Researcher: The target is a DUF3299 domain-containing protein from Alphaproteobacteria.

Target sequence: MKHMVAAALLLGPMLALPANAQLIGGGPKQSLKDVWKPAATPTGGTPWRLLESTTETQRVAAGVIYSKPVFPVAVKALAGKEIRVAGWMMPLDKAARQKRFVLLAYPPGCPFHFHAMPNQFIEVLAPAGVPLNERDPLVIAGTLQLTGQDESGIFYRLVNARKV

Starting minibinder: MELELSYKGHTMFVKRTGSNDYTYTYINPDGKVRTTEDVEEPTTPLDIFLRAMRMFRLFIYEEKQ

Folding the sequences together gives this model.
């Protein structure tokens, strides 16, 4: 079956889809009940329900949506503090230890809850690295920065972060 | 970096096609395809993720119009 997808290619002899996991971060398929809940709040940690309460303003330019966060008071109160958050690692490369990755509120490949919303992920900067793990939820501790007034699309960053 | 995003029957794939070349493929719920290519973009993997998210959100928004 020859596709323009090859030019597609996306699904053709070299592509995208159907074959085996051509995509990095392809975790096991989650059950539908699992896709309705974000990662559980670790003991003494910060719930995703709180982080997801941040809203946004939007503009459309250059074929995309840009957004700025509107942080509620309870989220602002966490800025600059050490917090713990559970989530799934989205690796940004294939290194055995990930020094910079995205922590997701919901498992990767969740068709109902991965809405591409900036309040559902955190950029993690972990100087010592965190072992690559695309399968299990992780608890990450670090200093919370509130970001995104420059329309970067990153509302949350954890710096000096590490796996708990 | 390779990536798959999904939301309510909408799908986006990101595929690396060269050293600094990436293809972003959006598929709507009816199977209609849109493709965007970044060529010679010296960007980080995080920038690719953010760009994919921004495109995906816009394409979904446009399908709802």

Modeller: All structures and effects here are computed predictions, and none has been confirmed by experiment.

Researcher: With the starting binder as our template, what does E4I do?

Modeller: E4, on the binder's first strand, has no consistent contact with the target. The swap is predicted to be tolerated. Isoleucine rests against target P111 and the binder repositions, apparently without net benefit, so the template stays.

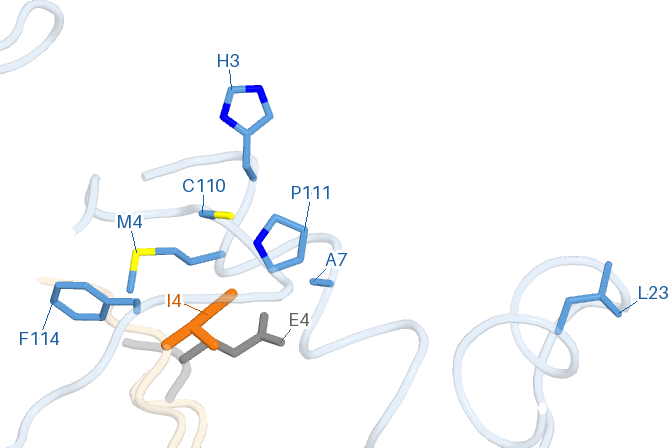
E4I with target P111 and F114, showing the old side chain in gray, the new in orange and target residues in blue. These views use one predicted model apiece and draw its polar contacts as dashes; a bond that most other predictions lack is treated as absent in the text.

Researcher: And S6D, on the same strand?

Modeller: S6 only grazes target C110, P111 and F114. Predicted affinity holds level. Aspartate meets target W36 and forms a backbone hydrogen bond with F114, but these contacts bring no evident advantage, and serine remains.

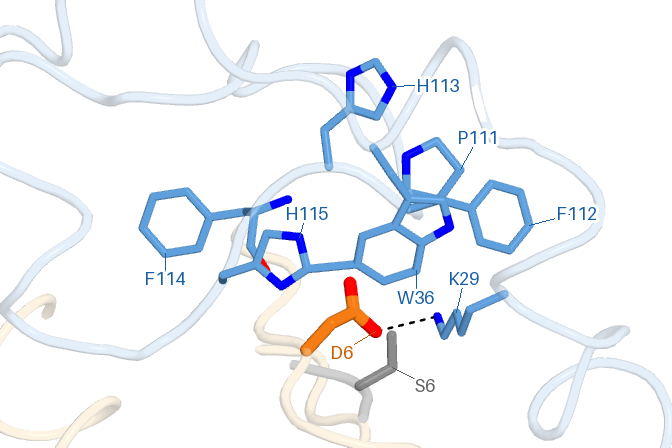
S6D with target W36 and F114.

Researcher: What about L46R, in the helix?

Modeller: L46 lies against target L92, R100, E123 and I154. This mutant is predicted to bind about as well as the template and is not kept. Arginine makes a salt bridge with target E123 but approaches R100 and R157, so attraction and repulsion may cancel.

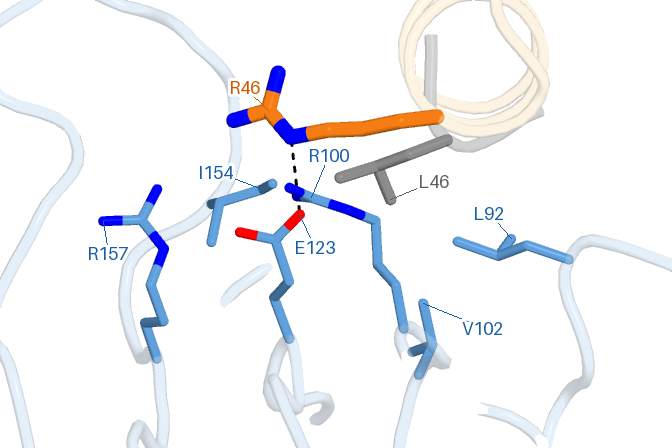
L46R with target R100, E123 and R157.

Researcher: Next door, P45 touches target L92. How does P45K fare?

Modeller: Predicted affinity rises, and this becomes the template. Lysine keeps the L92 contact and hydrogen-bonds to the backbone of target P91. Proline has no hydrogen to donate, so that bond may explain the gain, though the binder also moves.

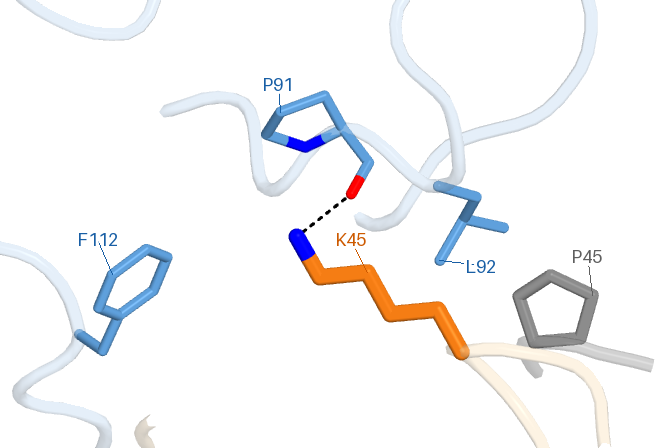
P45K with target P91 and L92.

Researcher: What happens with R57E, further along the helix?

Modeller: R57 forms a salt bridge with target E56 and touches I65. Reversing its charge is predicted to be damaging, so arginine stays. Glutamate reaches target M117 but sits near E56, while binder M53 and F56 lose target F121 and A116, respectively. In this arrangement, the repulsion seems to go uncompensated.

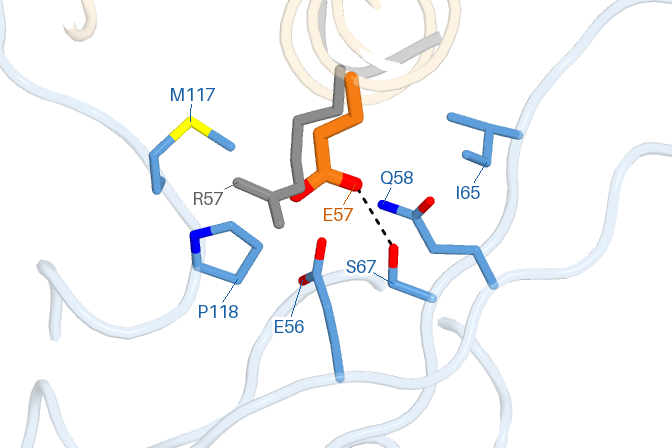
R57E with target E56 and M117, the old binder overlaid on the new pose.

Researcher: And R54W?

Modeller: R54, also helical, lies along target V64 and Y66 and hydrogen-bonds to the backbone of E151 and S152. The swap is a predicted loss and is dropped. Tryptophan touches target S152 and G153 without those bonds. Its rigid ring probably cannot replace arginine's long reach and hydrogen-bonding tip.

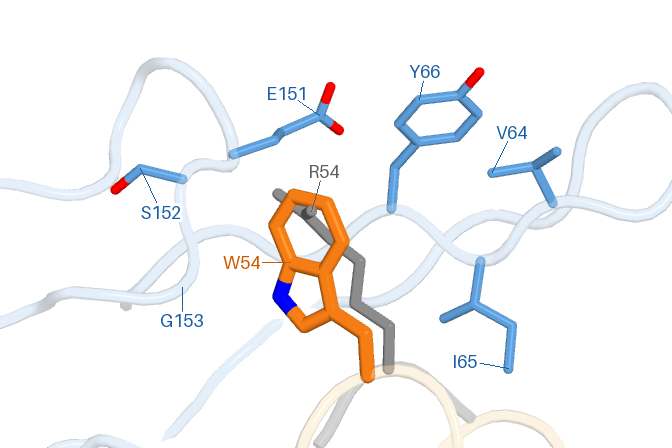
R54W with target Y66, E151, S152 and G153.

Researcher: On the first strand, L5 now contacts target A116. What does L5G do?

Modeller: It is predicted to be tolerated, and the template keeps leucine. Glycine merely brushes target P111 and F114, suggesting that this side chain contributes little in the current template.

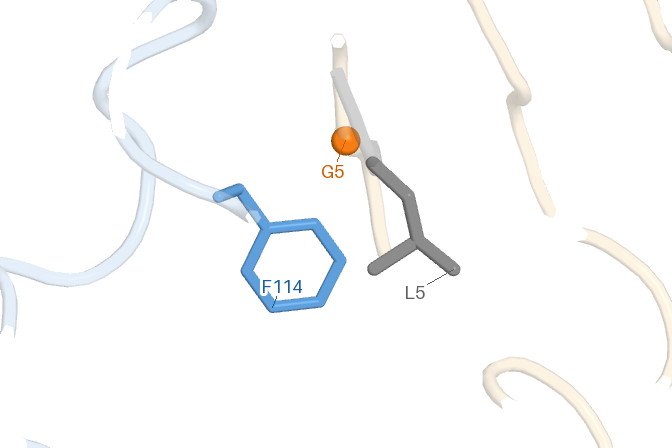
L5G with target F114, the old binder overlaid on the new pose.

Researcher: What about K45E?

Modeller: K45 bonds to the backbone of target P91 and touches L92. Predicted affinity falls, so lysine is retained. Glutamate still touches L92 but loses the bond. Like proline, it has no side-chain donor for a backbone carbonyl, which supports the idea that this bond matters.

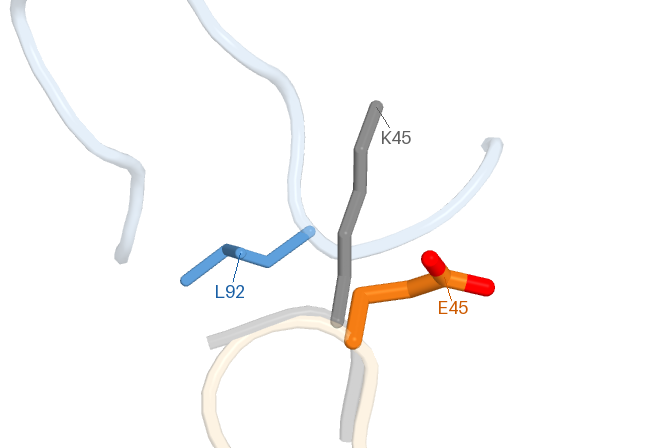
K45E with target L92, the old binder overlaid on the new pose.

Researcher: R57 still pairs with target E56 and touches I65. How does R57S compare?

Modeller: Predicted binding is essentially unchanged, and the template stands. Serine keeps the I65 contact without the salt bridge, so the bridge appears dispensable, and its removal alone is unlikely to explain the glutamate result.

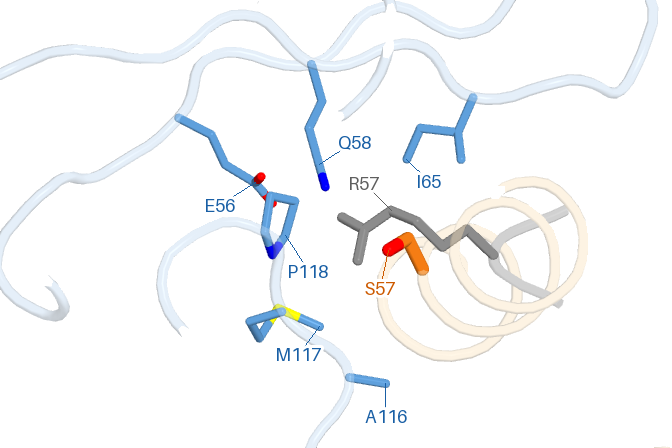
R57S with target E56 and I65.

Researcher: What does E4I do now that P45K is present?

Modeller: Here E4 makes a backbone hydrogen bond with target F114. The swap is predicted to boost binding and joins the template. I4 pairs with the backbone of both target F112 and F114 and leans on H113, which also gains a hydrogen bond from binder S6. Isoleucine favors strands, which may help only once this strand is positioned to pair with the target.

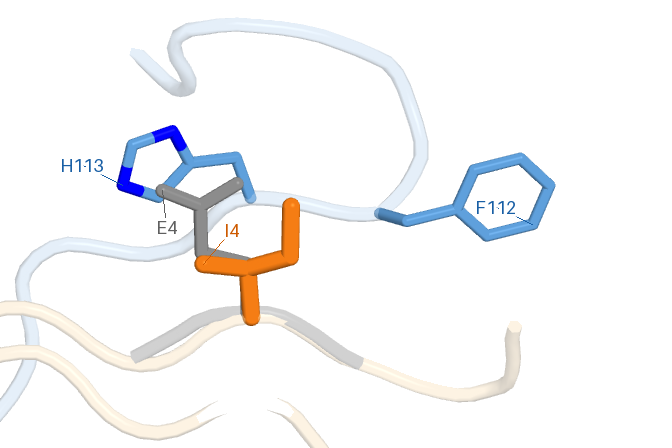
E4I with target F112 and H113, the old binder overlaid on the new pose.

Researcher: And I60A, late in the helix?

Modeller: I60 makes only glancing contact with target M117. Alanine is predicted to diminish binding and is not adopted. It has no lasting target contact, and binder M55 and Y61 lose target V64 and V60, respectively. Position 60's own contacts hardly explain this; the effect may be indirect, through helix placement.

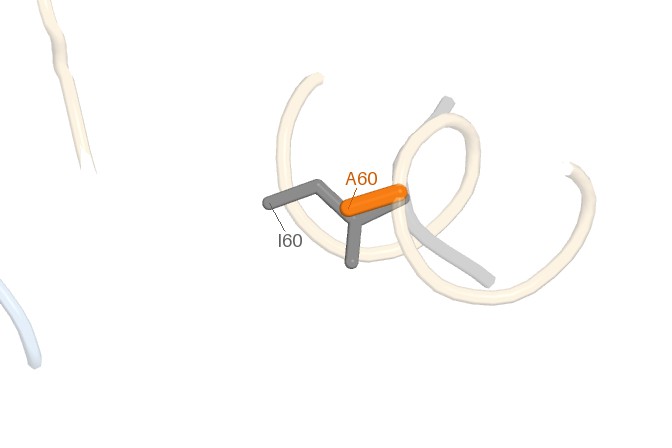
I60A, the old binder overlaid on the new pose, with no target residue near enough to draw.

Researcher: Its neighbor Y61 rests on target V60 and I65. What about Y61F?

Modeller: Predicted affinity stays about the same, and tyrosine remains. Phenylalanine preserves those contacts, so the hydroxyl seems unnecessary on this hydrophobic patch.

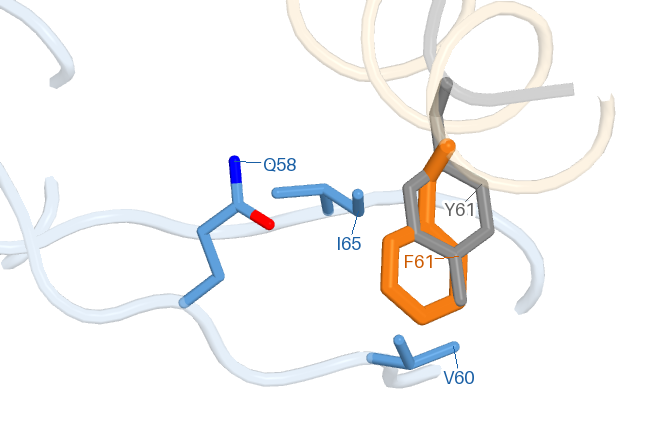
Y61F with target V60 and I65.

Researcher: How does S6T fare?

Modeller: S6 now hydrogen-bonds to target H113 and pairs with the backbone of F114 and A116. This mutant is a predicted loss and is set aside. Threonine loses those bonds and only skims target residues 113 to 116. Its extra methyl may crowd the closely paired strands.

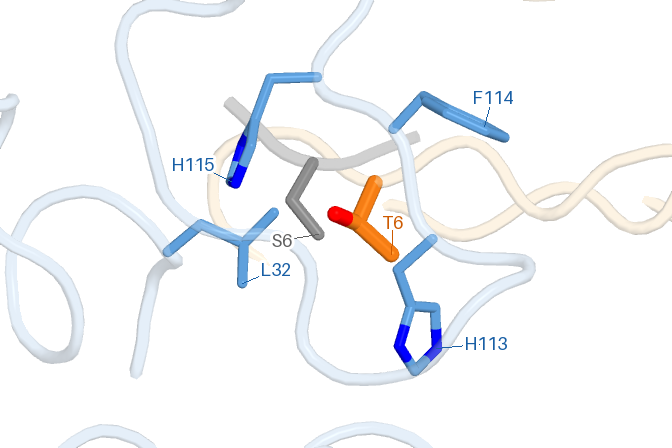
S6T with target H113, F114 and H115.

Researcher: What does R57E do on the E4I/P45K template?

Modeller: R57 bridges to target E56 and contacts I65, M117 and P118. This time the swap is predicted to be advantageous, and it is carried forward. Glutamate remains near E56, but keeps the other contacts and hydrogen-bonds to target Q58. Binder M1 and I4 also settle against target F112. The binder's altered seating may let these gains outweigh the repulsion.

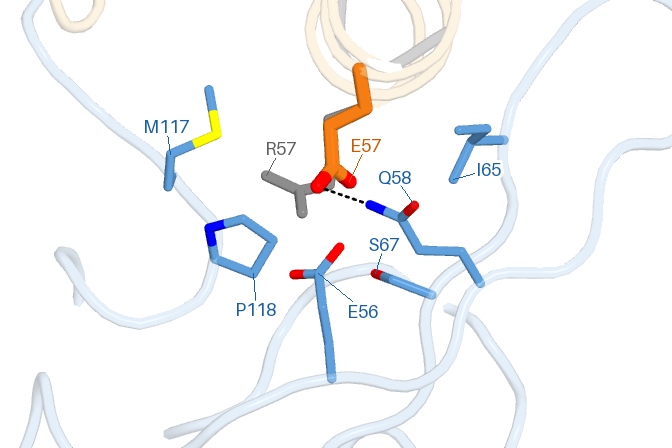
R57E with target E56, Q58, I65 and M117.

Researcher: And S6D on this template?

Modeller: S6 bonds to target H113 and the backbone of F114. Predicted affinity falls, so serine stays. Aspartate keeps those bonds, but the binder shifts: its M1 leaves target F112, and its R54 loses the bond to target S152, although other contacts form. The local bonds don't explain the loss; accommodating a larger, charged group may disturb the wider fit.

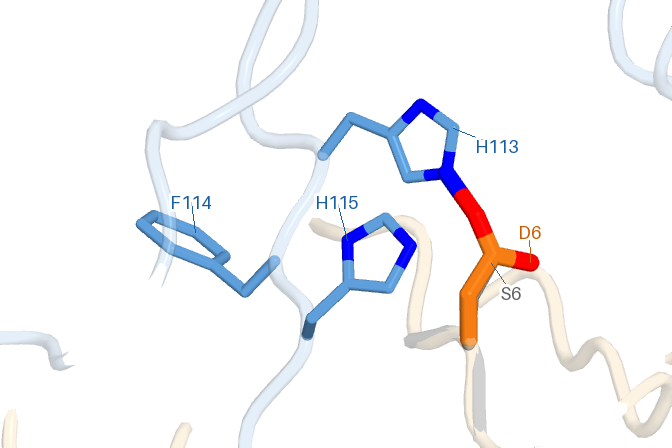
S6D with target H113 and F114, the old binder overlaid on the new pose.

Researcher: What about L3M/D38R?

Modeller: L3, on the first strand, lightly brushes target F112 and F114, while D38, on the fourth, has no regular target partner. Together the swaps give a predicted gain, and both are kept. Methionine nestles against target F114, and arginine hydrogen-bonds to the backbone of target A62 and G63. Either the hydrophobic fit or the hold on that loop could be responsible, as neither swap appears alone.

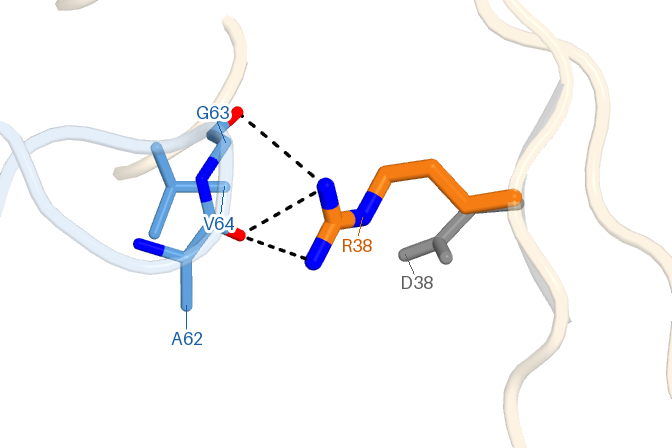
D38R with target A62, G63 and V64, the old binder overlaid on the new pose.

Researcher: Which design comes out best overall?

Modeller: The L3M/E4I/D38R/P45K/R57E mutant, which has a confidently modelled interface and is predicted to bind far better than the start.

Its sequence: MEMILSYKGHTMFVKRTGSNDYTYTYINPDGKVRTTERVEEPTTKLDIFLRAMRMFELFIYEEKQ

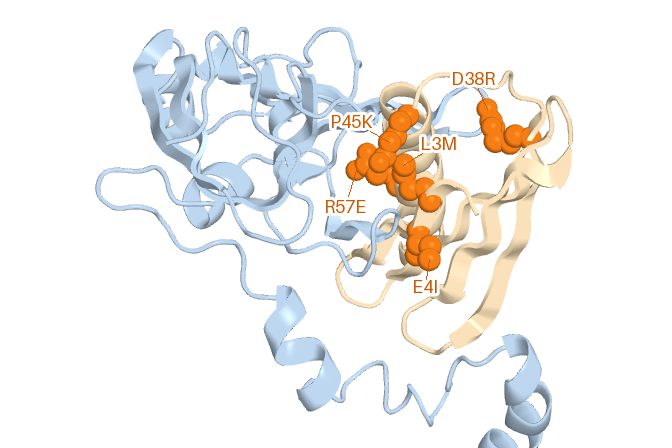
The final complex, with the target pale blue, the binder pale orange and side chains that differ from the start as orange spheres.

Researcher: So what does this target want from a binder?

Modeller: The predictions favor a strand paired with the backbone of target F112 and F114, with isoleucine at binder position 4 and a small serine at 6. Alongside it, the helix lays hydrophobic F49, L50 and M53 over target M90, F121 and I154, and L58 and an aromatic residue at 61 against target I65. Of these helix positions, only 61 is varied, so the others' roles rest on contacts alone.

Long hydrogen-bond donors that reach the target's backbone are also favored: K45 to target P91, R54 to target E151 and S152, and possibly R38 to target A62 and G63, in company with binder M3. Glutamate at 57 is favored only in the later template, where it reaches target Q58.

The predictions argue against glutamate at 45, tryptophan at 54, alanine at 60 and, once the strand is paired, threonine or aspartate at 6. Positions 4 and 57 show that a swap's predicted value depends on the template that receives it.